A tryptophan, set in a loop just beyond a β-strand, is the most distinctive residue of this site on a bacterial DUF192 domain-containing protein. The binding effects described here, like the structures, are computed rather than measured.

The target sequence is: MARILLPLLLLLTAWSGAHAQSTGFERSALIIETADGKQHRFSVELAVTPQQQAQGLMYRERLETEAGMLFLYEPPQEIAMWMKNTVIPLDMIFVDESGAVTGVAERTIPFSTQTIESPGLARAVLELNAGTAERLNIAPGARLIHQAFR

The starting design, a 63-residue minibinder, is: MERFIIYYEEDGDEFLMSIMSKKTLEKYLKHHKVEIQIDDDGDYYFDADGMRLYVELIELEEE

Backbone model:
């Protein structure tokens, strides 16, 4: 009887479509304060568990302008990110335990399996649409305001 | 210095997740209440939220 193997198909369907995969992530408000004191509001999905972090934004065909994904790592650790199965280009923003931006990898290459490493220990990585960091001047000197940071 | 890579396997591919010092790995295991195990091939791993994560000691290049 193949019914239990079809629940494996249920797991696959939960990961196969952009709409289905987005339902697996909690949303949260995020503010980025840039060095000039300007604040920019985002609505982000939280990637907290290893499964959520492994999935990330894979297979997403679009990300709204004010949307993103905030990957949270406890304890802070060195993080390796990549663009495998990631169709849209992204900006990756590396964040320490205080919420301070420590580095940015701009305009990552879709489908690339080249590893992009955090500059030291990261409490979080924020993924936004490519070009957002340049447009809003998000760079070291900026900070994330969110309950995940102290 | 000793460094550990944390990675998972999917469809025959390996996916690097993080790199940890021994101290960071110990904090991780304590915080998430998981323990290192050894599989039939002698590889070290732990299970976190239903996902198997492999641990391998490596010597990272300094430059």
């Amino acid at each position: 009887m193949a019914r239990i193997l079809l629940p494996l198909l249920l797991l696959l369907t939960a990961w196969s479509g952009a709409h289905a995969q987005s339902t697996g992530f909690e949303r949260s408000a995020l503010i980025i304060e840039t060095a000039d004191g300007k604040q920019h509001r985002f609505s982000v999905e939280l990637a907290v568990t290893p499964q959520q972090q492994a999935q990330g934004l894979m297979y997403r065909e679009r990300l709204e302008t004010e949307a993103g994904m905030l990957f949270l790592y406890e304890p802070p650790q060195e993080i390796a990110m990549w663009m495998k199965n990631t169709v849209i280009p992204l900006d990756m923003i590396f964040v320490d335990e205080s919420g301070a931006v420590t580095g940015v990898a701009e305009r990552t290459i879709p489908f690339s399996t080249q590893t992009i490493e955090s500059p030291g220990l990261a409490r979080a990585v924020l993924e936004l649409n490519a070009g957002t960091a340049e447009r809003l001047n998000i760079a070291p000197g900026a900070r994330l305001i969110h309950q995940a940071f102290r | 210095m000793e460094r550990f890579i944390i990675y998972y396997e999917e469809d025959g591919d390996e996916f690097l997740m993080s790199i940890m010092s021994k101290k960071t790995l110990e904090k991780y295991l304590k915080h998430h209440k998981v323990e290192i195990q050894i599989d039939d091939d002698g590889d070290y791993y732990f299970d976190a939220d239903g996902m198997r994560l492999y641990v391998e000691l490596i010597e990272l290049e300094e430059e």

The binder's second strand pairs with the target at Glu78, and its Phe15 lies against that tryptophan, Trp82. The binder's helix rests on target Glu74 and Pro75, while its fifth strand meets Pro50 and Gln51 in a target helix. Each mutant is built on, and compared with, the template, meaning the best design so far. Mutations always refer to binder residues.

## Positions 19 and 31

The mutations are Ile19→Lys and His31→Tyr. Ile19 makes a backbone hydrogen bond with target Glu78, and His31 touches target Glu74. The variant shows greatly improved predicted binding and becomes the template.

Lys19 keeps the backbone bond, lies along Glu78 and forms a salt bridge with target Glu117. Tyr31 still touches Glu74, and binder Glu10 gains a salt bridge with target Lys84. A positive charge plausibly suits this acidic patch, although either mutation could be responsible.

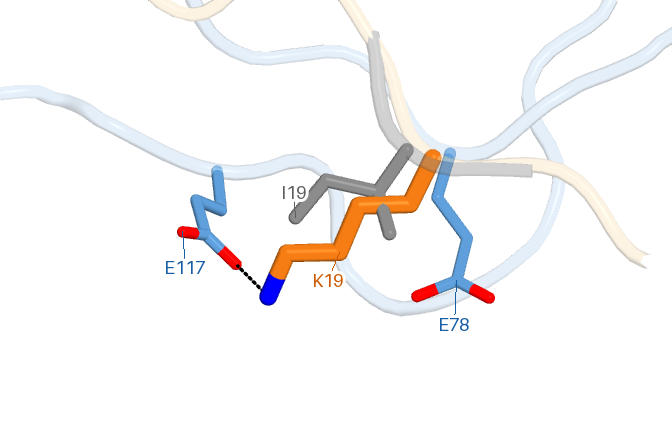
Ile19→Lys beside Glu78 and Glu117, with the old side chain gray, the new one orange and target residues blue. The close-ups each come from a single predicted structure, whose polar contacts are dashed; some don't hold up in repeat predictions, and the text doesn't count them.

## Positions 3, 8, 19 and 49

This mutant combines Arg3→Lys, Tyr8→Ala, Lys19→Tyr and Asp49→Asn. On the target, Arg3 pairs with Glu78, Tyr8 touches Ala54, Lys19 bridges to Glu117, and Asp49 grazes Thr49 to Gln51. This form is predicted to grip much less tightly.

Lys3 preserves its salt bridge and Asn49 rests on Thr49, but Ala8 loses contact and Tyr19 offers Glu117 a neutral hydrogen bond. Losing the ring at 8 or the charge at 19 may explain the decline.

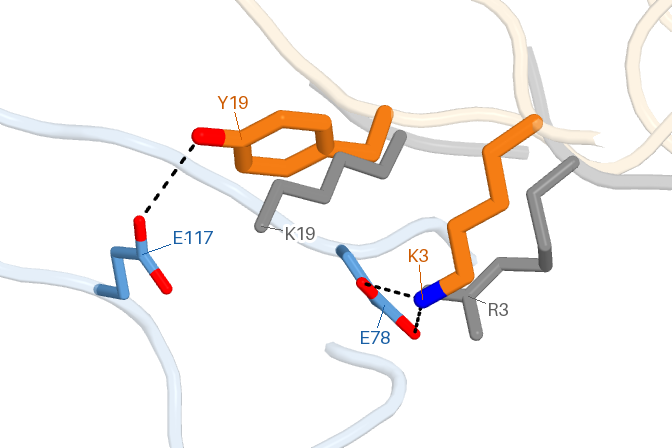
Lys19→Tyr and Arg3→Lys with target Glu78 and Glu117.

## Positions 9, 18 and 40

Glu9→Ile and Asp40→Glu alter residues without lasting target contacts, while Ser18→Asn replaces a hydrogen-bond partner of target Gln77. The predicted outcome for engagement is a large loss.

The mutant cannot be placed reliably on the target. Ser18 is the natural suspect, since a larger amide may not fit beside the paired strands.

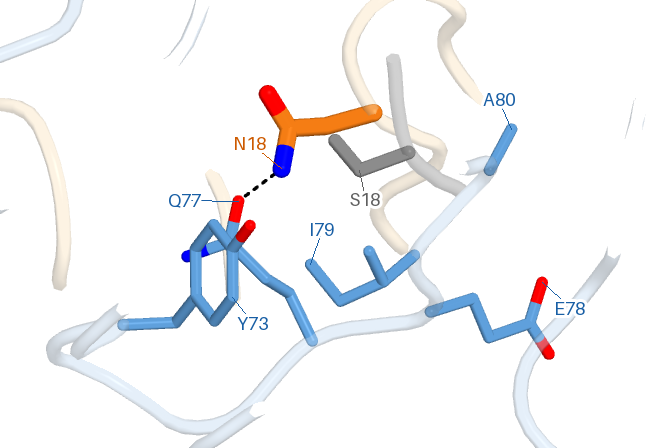
Ser18→Asn with target Tyr73 and Gln77 to Ala80.

## Positions 3, 15 and 49

Here the mutations are Arg3→Glu, Phe15→Met and Asp49→Phe. Arg3 pairs with target Glu78, Phe15 lies against Trp82, and Asp49 skims the region around Pro50. The variant shows sharply reduced predicted binding.

No dependable complex emerges. Reversing the charge at 3 probably turns attraction to Glu78 into repulsion, though the other mutations may contribute.

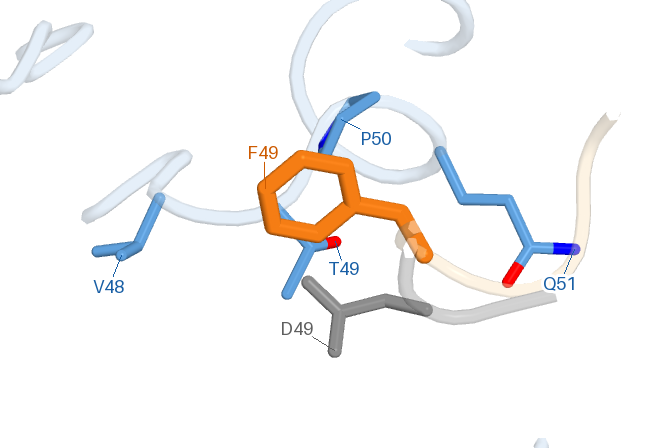
Asp49→Phe, overlaid on the template's pose, with target Val48 to Gln51.

## Positions 9, 10 and 51

This mutant carries Glu9→Ile, Glu10→Ile and Met51→Phe. Glu9 makes no lasting contact, Glu10 pairs with target Lys84, and Met51 touches target Pro50, Gln51 and Ala54. This form is predicted to grip more tightly and becomes the template.

The binder settles into a different position. Ile10 lies against Trp82 and Lys84, Phe51 covers Gln51 and Ala54, and Ile9 stays out of contact. Binder Asp11 reaches Lys84 and Asn85, and Asp13 meets Trp82. Added nonpolar contact seems to outweigh the loss of the salt bridges from Glu10 and Lys19.

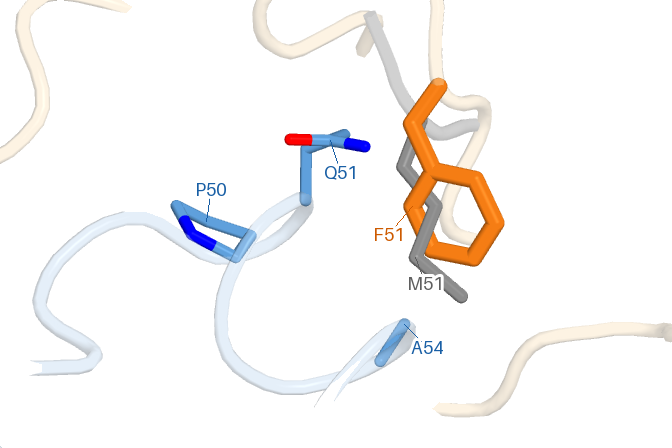
Met51→Phe with target Pro50, Gln51 and Ala54, the old binder overlaid on the new pose.

## Positions 10, 13 and 27

The mutations are Ile10→Asp, Asp13→Glu and Lys27→Arg. Ile10 and Asp13 both touch target Trp82 and Lys84, with Asp13 forming a salt bridge to the lysine, while Lys27 rests on Pro75. The predicted outcome for engagement is a loss.

Arg27 stays on Pro75, but the binder moves, and Asp10, Glu13 and the unchanged Asp11 lose their hold. A carboxylate is probably a poor substitute for isoleucine against an indole ring.

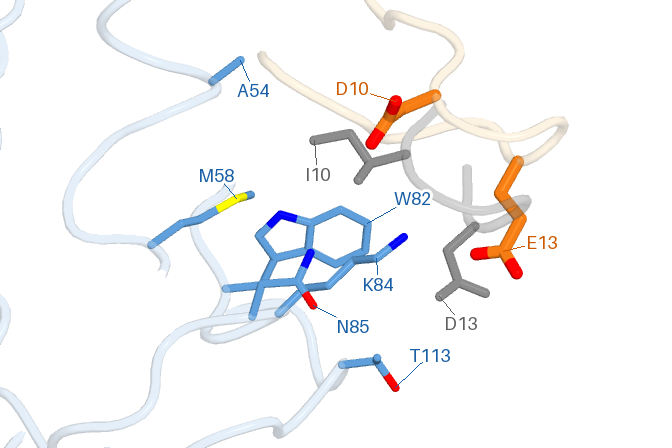
Ile10→Asp and Asp13→Glu near target Met58, Trp82, Lys84 and Asn85.

## Positions 8, 15 and 19

Tyr8→Gly, Phe15→Ala and Lys19→Ile come together. On the target, Tyr8 touches Ala54 and Trp82, Phe15 spans Ala80 to Trp82, and Lys19 pairs through its backbone with Glu78. The variant shows greatly reduced predicted binding.

Gly8 loses contact, Ala15 moves to Ala54 and Met58, and Ile19 bonds with Ala80 instead, so the strand pairing has slipped. The salt bridge from binder Arg3 also breaks. Removing both rings and a charge together may leave too little to hold the register.

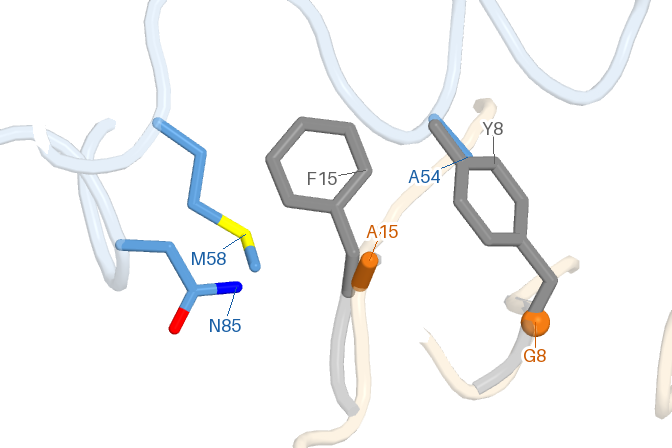
Phe15→Ala and Tyr8→Gly with target Ala54, Met58 and Asn85, the old binder overlaid on the new pose.

## Positions 8, 10, 32 and 49

This mutant combines Tyr8→Ile, Ile10→Gly, His32→Leu and Asp49→Tyr. Tyr8 and Ile10 both contact target Trp82, His32 touches Pro50, and Asp49 brushes Thr49 and Gln51. This form is predicted to grip far less tightly.

Its placement is uncertain. Less cover for Trp82 is one plausible cause among several.

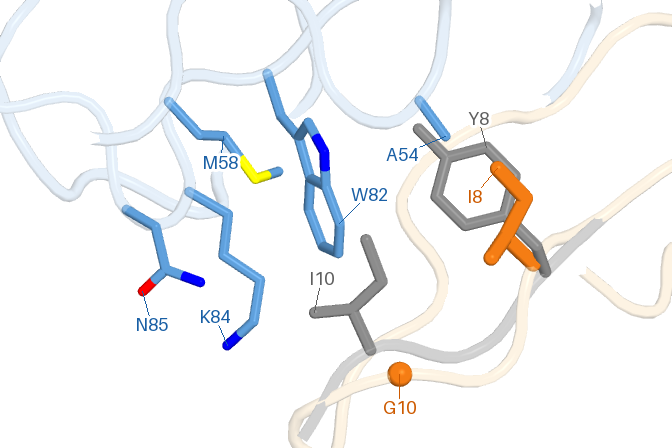
Ile10→Gly and Tyr8→Ile, overlaid on the template's pose, near target Ala54, Met58, Trp82 and Lys84.

## Positions 27 and 51

Lys27→Ala shortens a side chain resting on target Pro75, and Phe51→Arg replaces the ring over target Gln51 and Ala54. The predicted outcome for engagement is a large loss.

No convincing arrangement is found. Arginine may be ill suited to this uncharged patch, and alanine may fall short of Pro75.

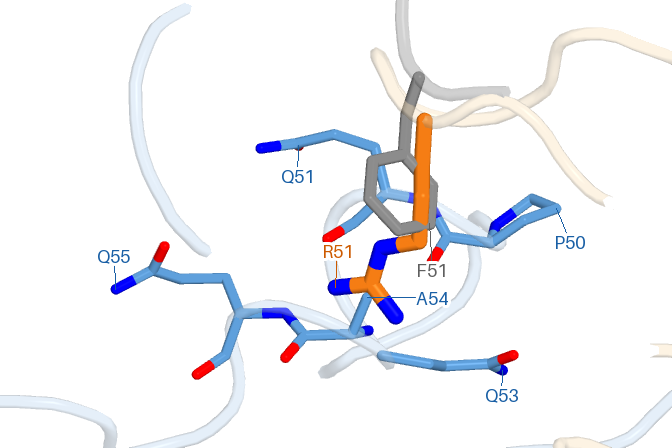
Phe51→Arg, overlaid on the template's pose, with target Pro50, Gln51 and Gln53 to Gln55.

## Positions 28 and 51

The mutations are Tyr28→Phe and Phe51→Pro. Tyr28 touches target Pro75 and Gln77, and Phe51 covers Gln51 and Ala54. The variant shows much weaker predicted binding.

Phe28 retains only Pro75, and Pro51 only Ala54. The missing hydroxyl may matter near Gln77, while proline offers less surface and could distort the binder's strand. The bridge from Lys19 to Glu117 returns without rescuing the design.

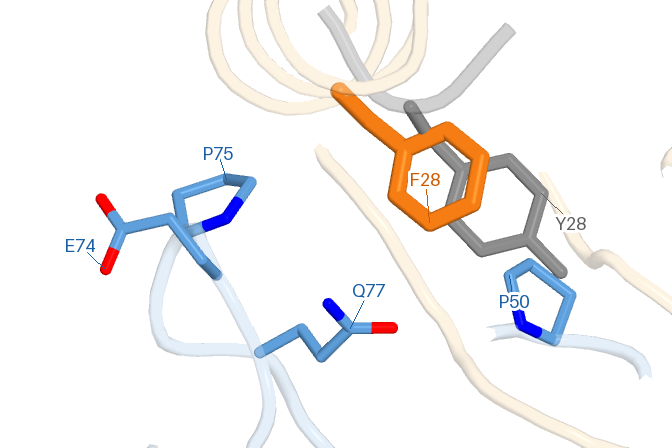
Tyr28→Phe with target Pro50, Glu74, Pro75 and Gln77.

## Positions 11, 15 and 27

This mutant carries Asp11→Gly, Phe15→Val and Lys27→Arg. On the target, Asp11 forms a salt bridge with Lys84 and a hydrogen bond with Asn85, Phe15 spans Ala80 to Trp82, and Lys27 touches Pro75. This form is predicted to grip much less tightly.

Val15 keeps Trp82 and Arg27 keeps Pro75, but Gly11 loses contact. The binder moves, drawing Ile10 and Asp13 off the tryptophan, which suggests that Asp11 helps anchor this end.

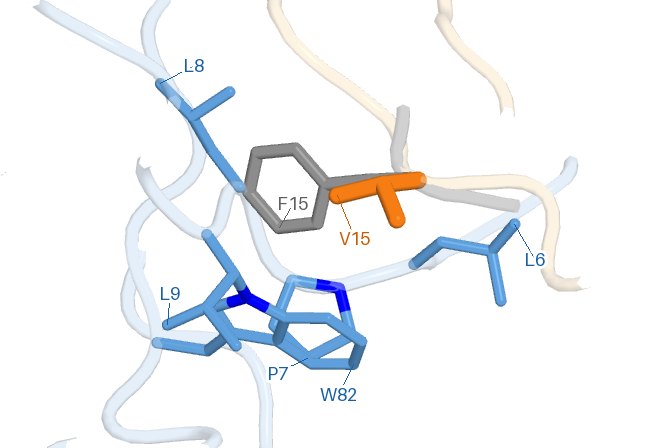
Phe15→Val with target Trp82 and Leu6 to Leu9, the old binder overlaid on the new pose.

## Positions 14, 19 and 49

The mutations are Glu14→Ser, Lys19→Glu and Asp49→Ile. Glu14 grazes target Trp82, Lys19 lies along Glu78, and Asp49 brushes Thr49 and Gln51. The predicted outcome for engagement is a large loss.

The complex cannot be modelled with confidence. Glu19 would bring negative charge toward Glu78 and Glu117, making repulsion a likely contributor.

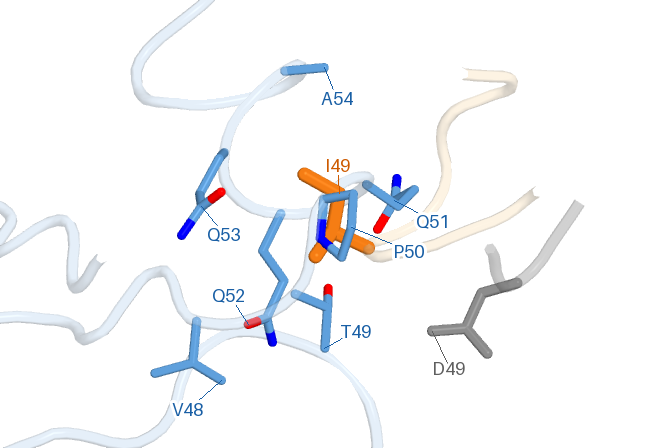
Asp49→Ile, overlaid on the template's pose, with target Val48 to Ala54.

## Positions 17 and 31

Met17→Ser alters a residue whose backbone bonds with target Ala80, and Tyr31→Pro replaces one touching target Glu74. The variant shows severely reduced predicted binding.

No reliable binding mode results. Proline may disrupt the binder's helix, and serine may support the pairing strand less well than methionine.

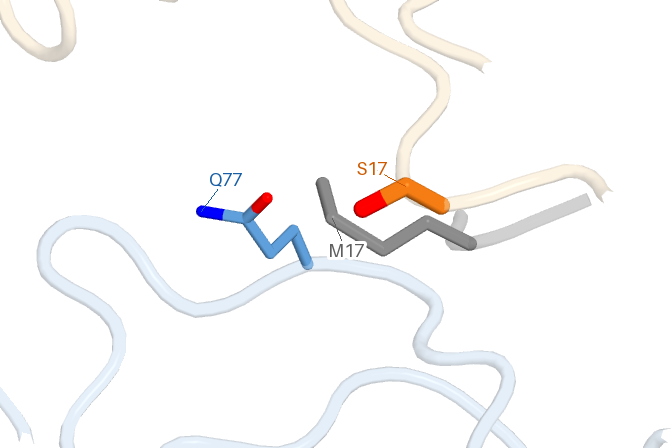
Met17→Ser with target Gln77.

## Positions 19, 24, 36 and 48

This mutant combines Lys19→Gln, Thr24→Ile, Ile36→Thr and Ala48→Val. Lys19 lies along target Glu78, Thr24 touches Pro75, Ala48 touches Pro50, and Ile36 has no lasting contact. This form is predicted to grip far less tightly.

Gln19 keeps only the backbone bond, Ile24 meets target Leu121 instead, Val48 stays on Pro50, and Thr36 remains uninvolved. Binder Ile10 loses Trp82 and Lys84. The missing charge at 19 may contribute, but the local contacts do not explain that distant change.

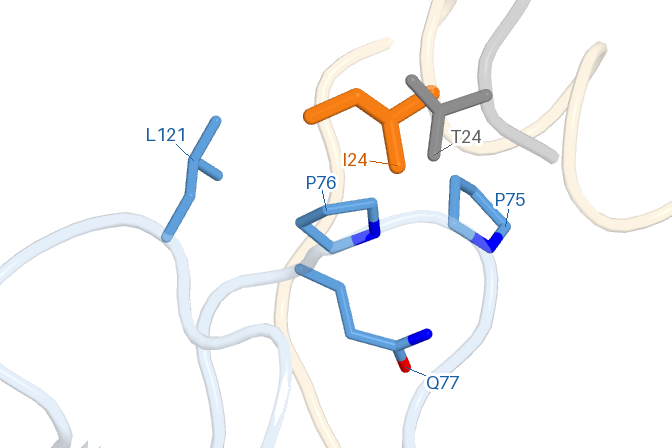
Thr24→Ile with target Pro75, Pro76, Gln77 and Leu121.

## Positions 15 and 36

Phe15→Pro replaces the ring spanning target Ala80 to Trp82, while Ile36→Val trims a loop residue without lasting target contact. The predicted outcome for engagement is a large loss.

The binder has no well-defined position. Proline lacks a backbone NH and probably disturbs the strand that pairs with the target.

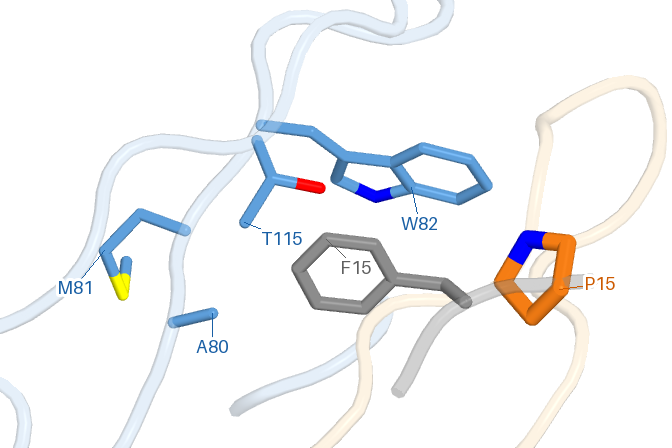
Phe15→Pro, overlaid on the template's pose, with target Ala80, Met81, Trp82 and Thr115.

## Positions 5, 15, 45 and 53

The mutations are Ile5→Lys, Phe15→Ala, Tyr45→Phe and Leu53→Phe. Ile5 and Tyr45 make no lasting target contact, Phe15 spans Ala80 to Trp82, and Leu53 touches Pro50. The variant shows improved predicted binding and becomes the template.

Lys5 and Phe45 remain out of contact. Ala15 still touches Trp82, binder Tyr8 gains a hydrogen bond to it, and Phe53 covers both Pro50 and Ala54. Phe15→Ala also appeared in a much poorer mutant lacking Tyr8 and Lys19, so the ring at 15 seems dispensable only in a supportive setting. No single mutation can be credited.

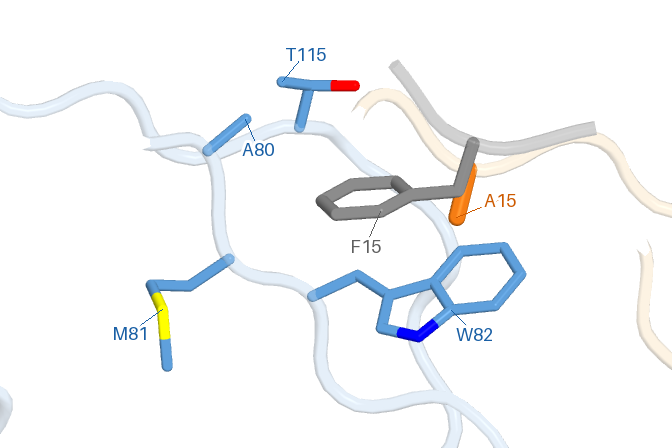
Phe15→Ala with target Ala80, Met81, Trp82 and Thr115.

## What the target asks of a binder

This last template is the best design overall, with a confidently modelled interface and far better predicted binding than the start.

Its sequence is: MERFKIYYIIDGDEALMSKMSKKTLEKYLKYHKVEIQIDDDGDYFFDADGFRFYVELIELEEE

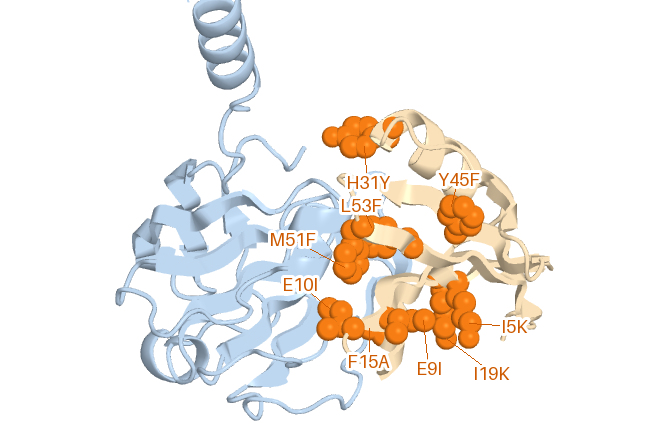
The final complex, with the target pale blue, the binder pale orange and side chains that differ from the start as orange spheres.

Because mutations came in groups, individual preferences remain inferences. The predictions favor an intact binder strand, with the backbones of residues 17 and 19 bonded to target Ala80 and Glu78 and a small Ser18 beside Gln77. They favor positive residues at binder positions 3 and 19 near Glu78, although a bridge to Glu117 is not required.

Around target Trp82, they favor the aromatic Tyr8 and nonpolar Ile10, with Asp11 and Asp13 next to Lys84. In that company, alanine suffices at 15. Phenylalanines at binder positions 51 and 53 suit the target helix from Pro50 to Ala54, while binder Lys27, Tyr28 and Tyr31 cover the stretch from Glu74 to Gln77.

The predictions disfavor acidic residues facing Glu78, prolines in the binder's strands or helix, arginine at 51, and glycine at 8, 10 or 11. Every mutant that replaces binder Asp49 also fares much worse, so that residue is best retained despite its modest contact.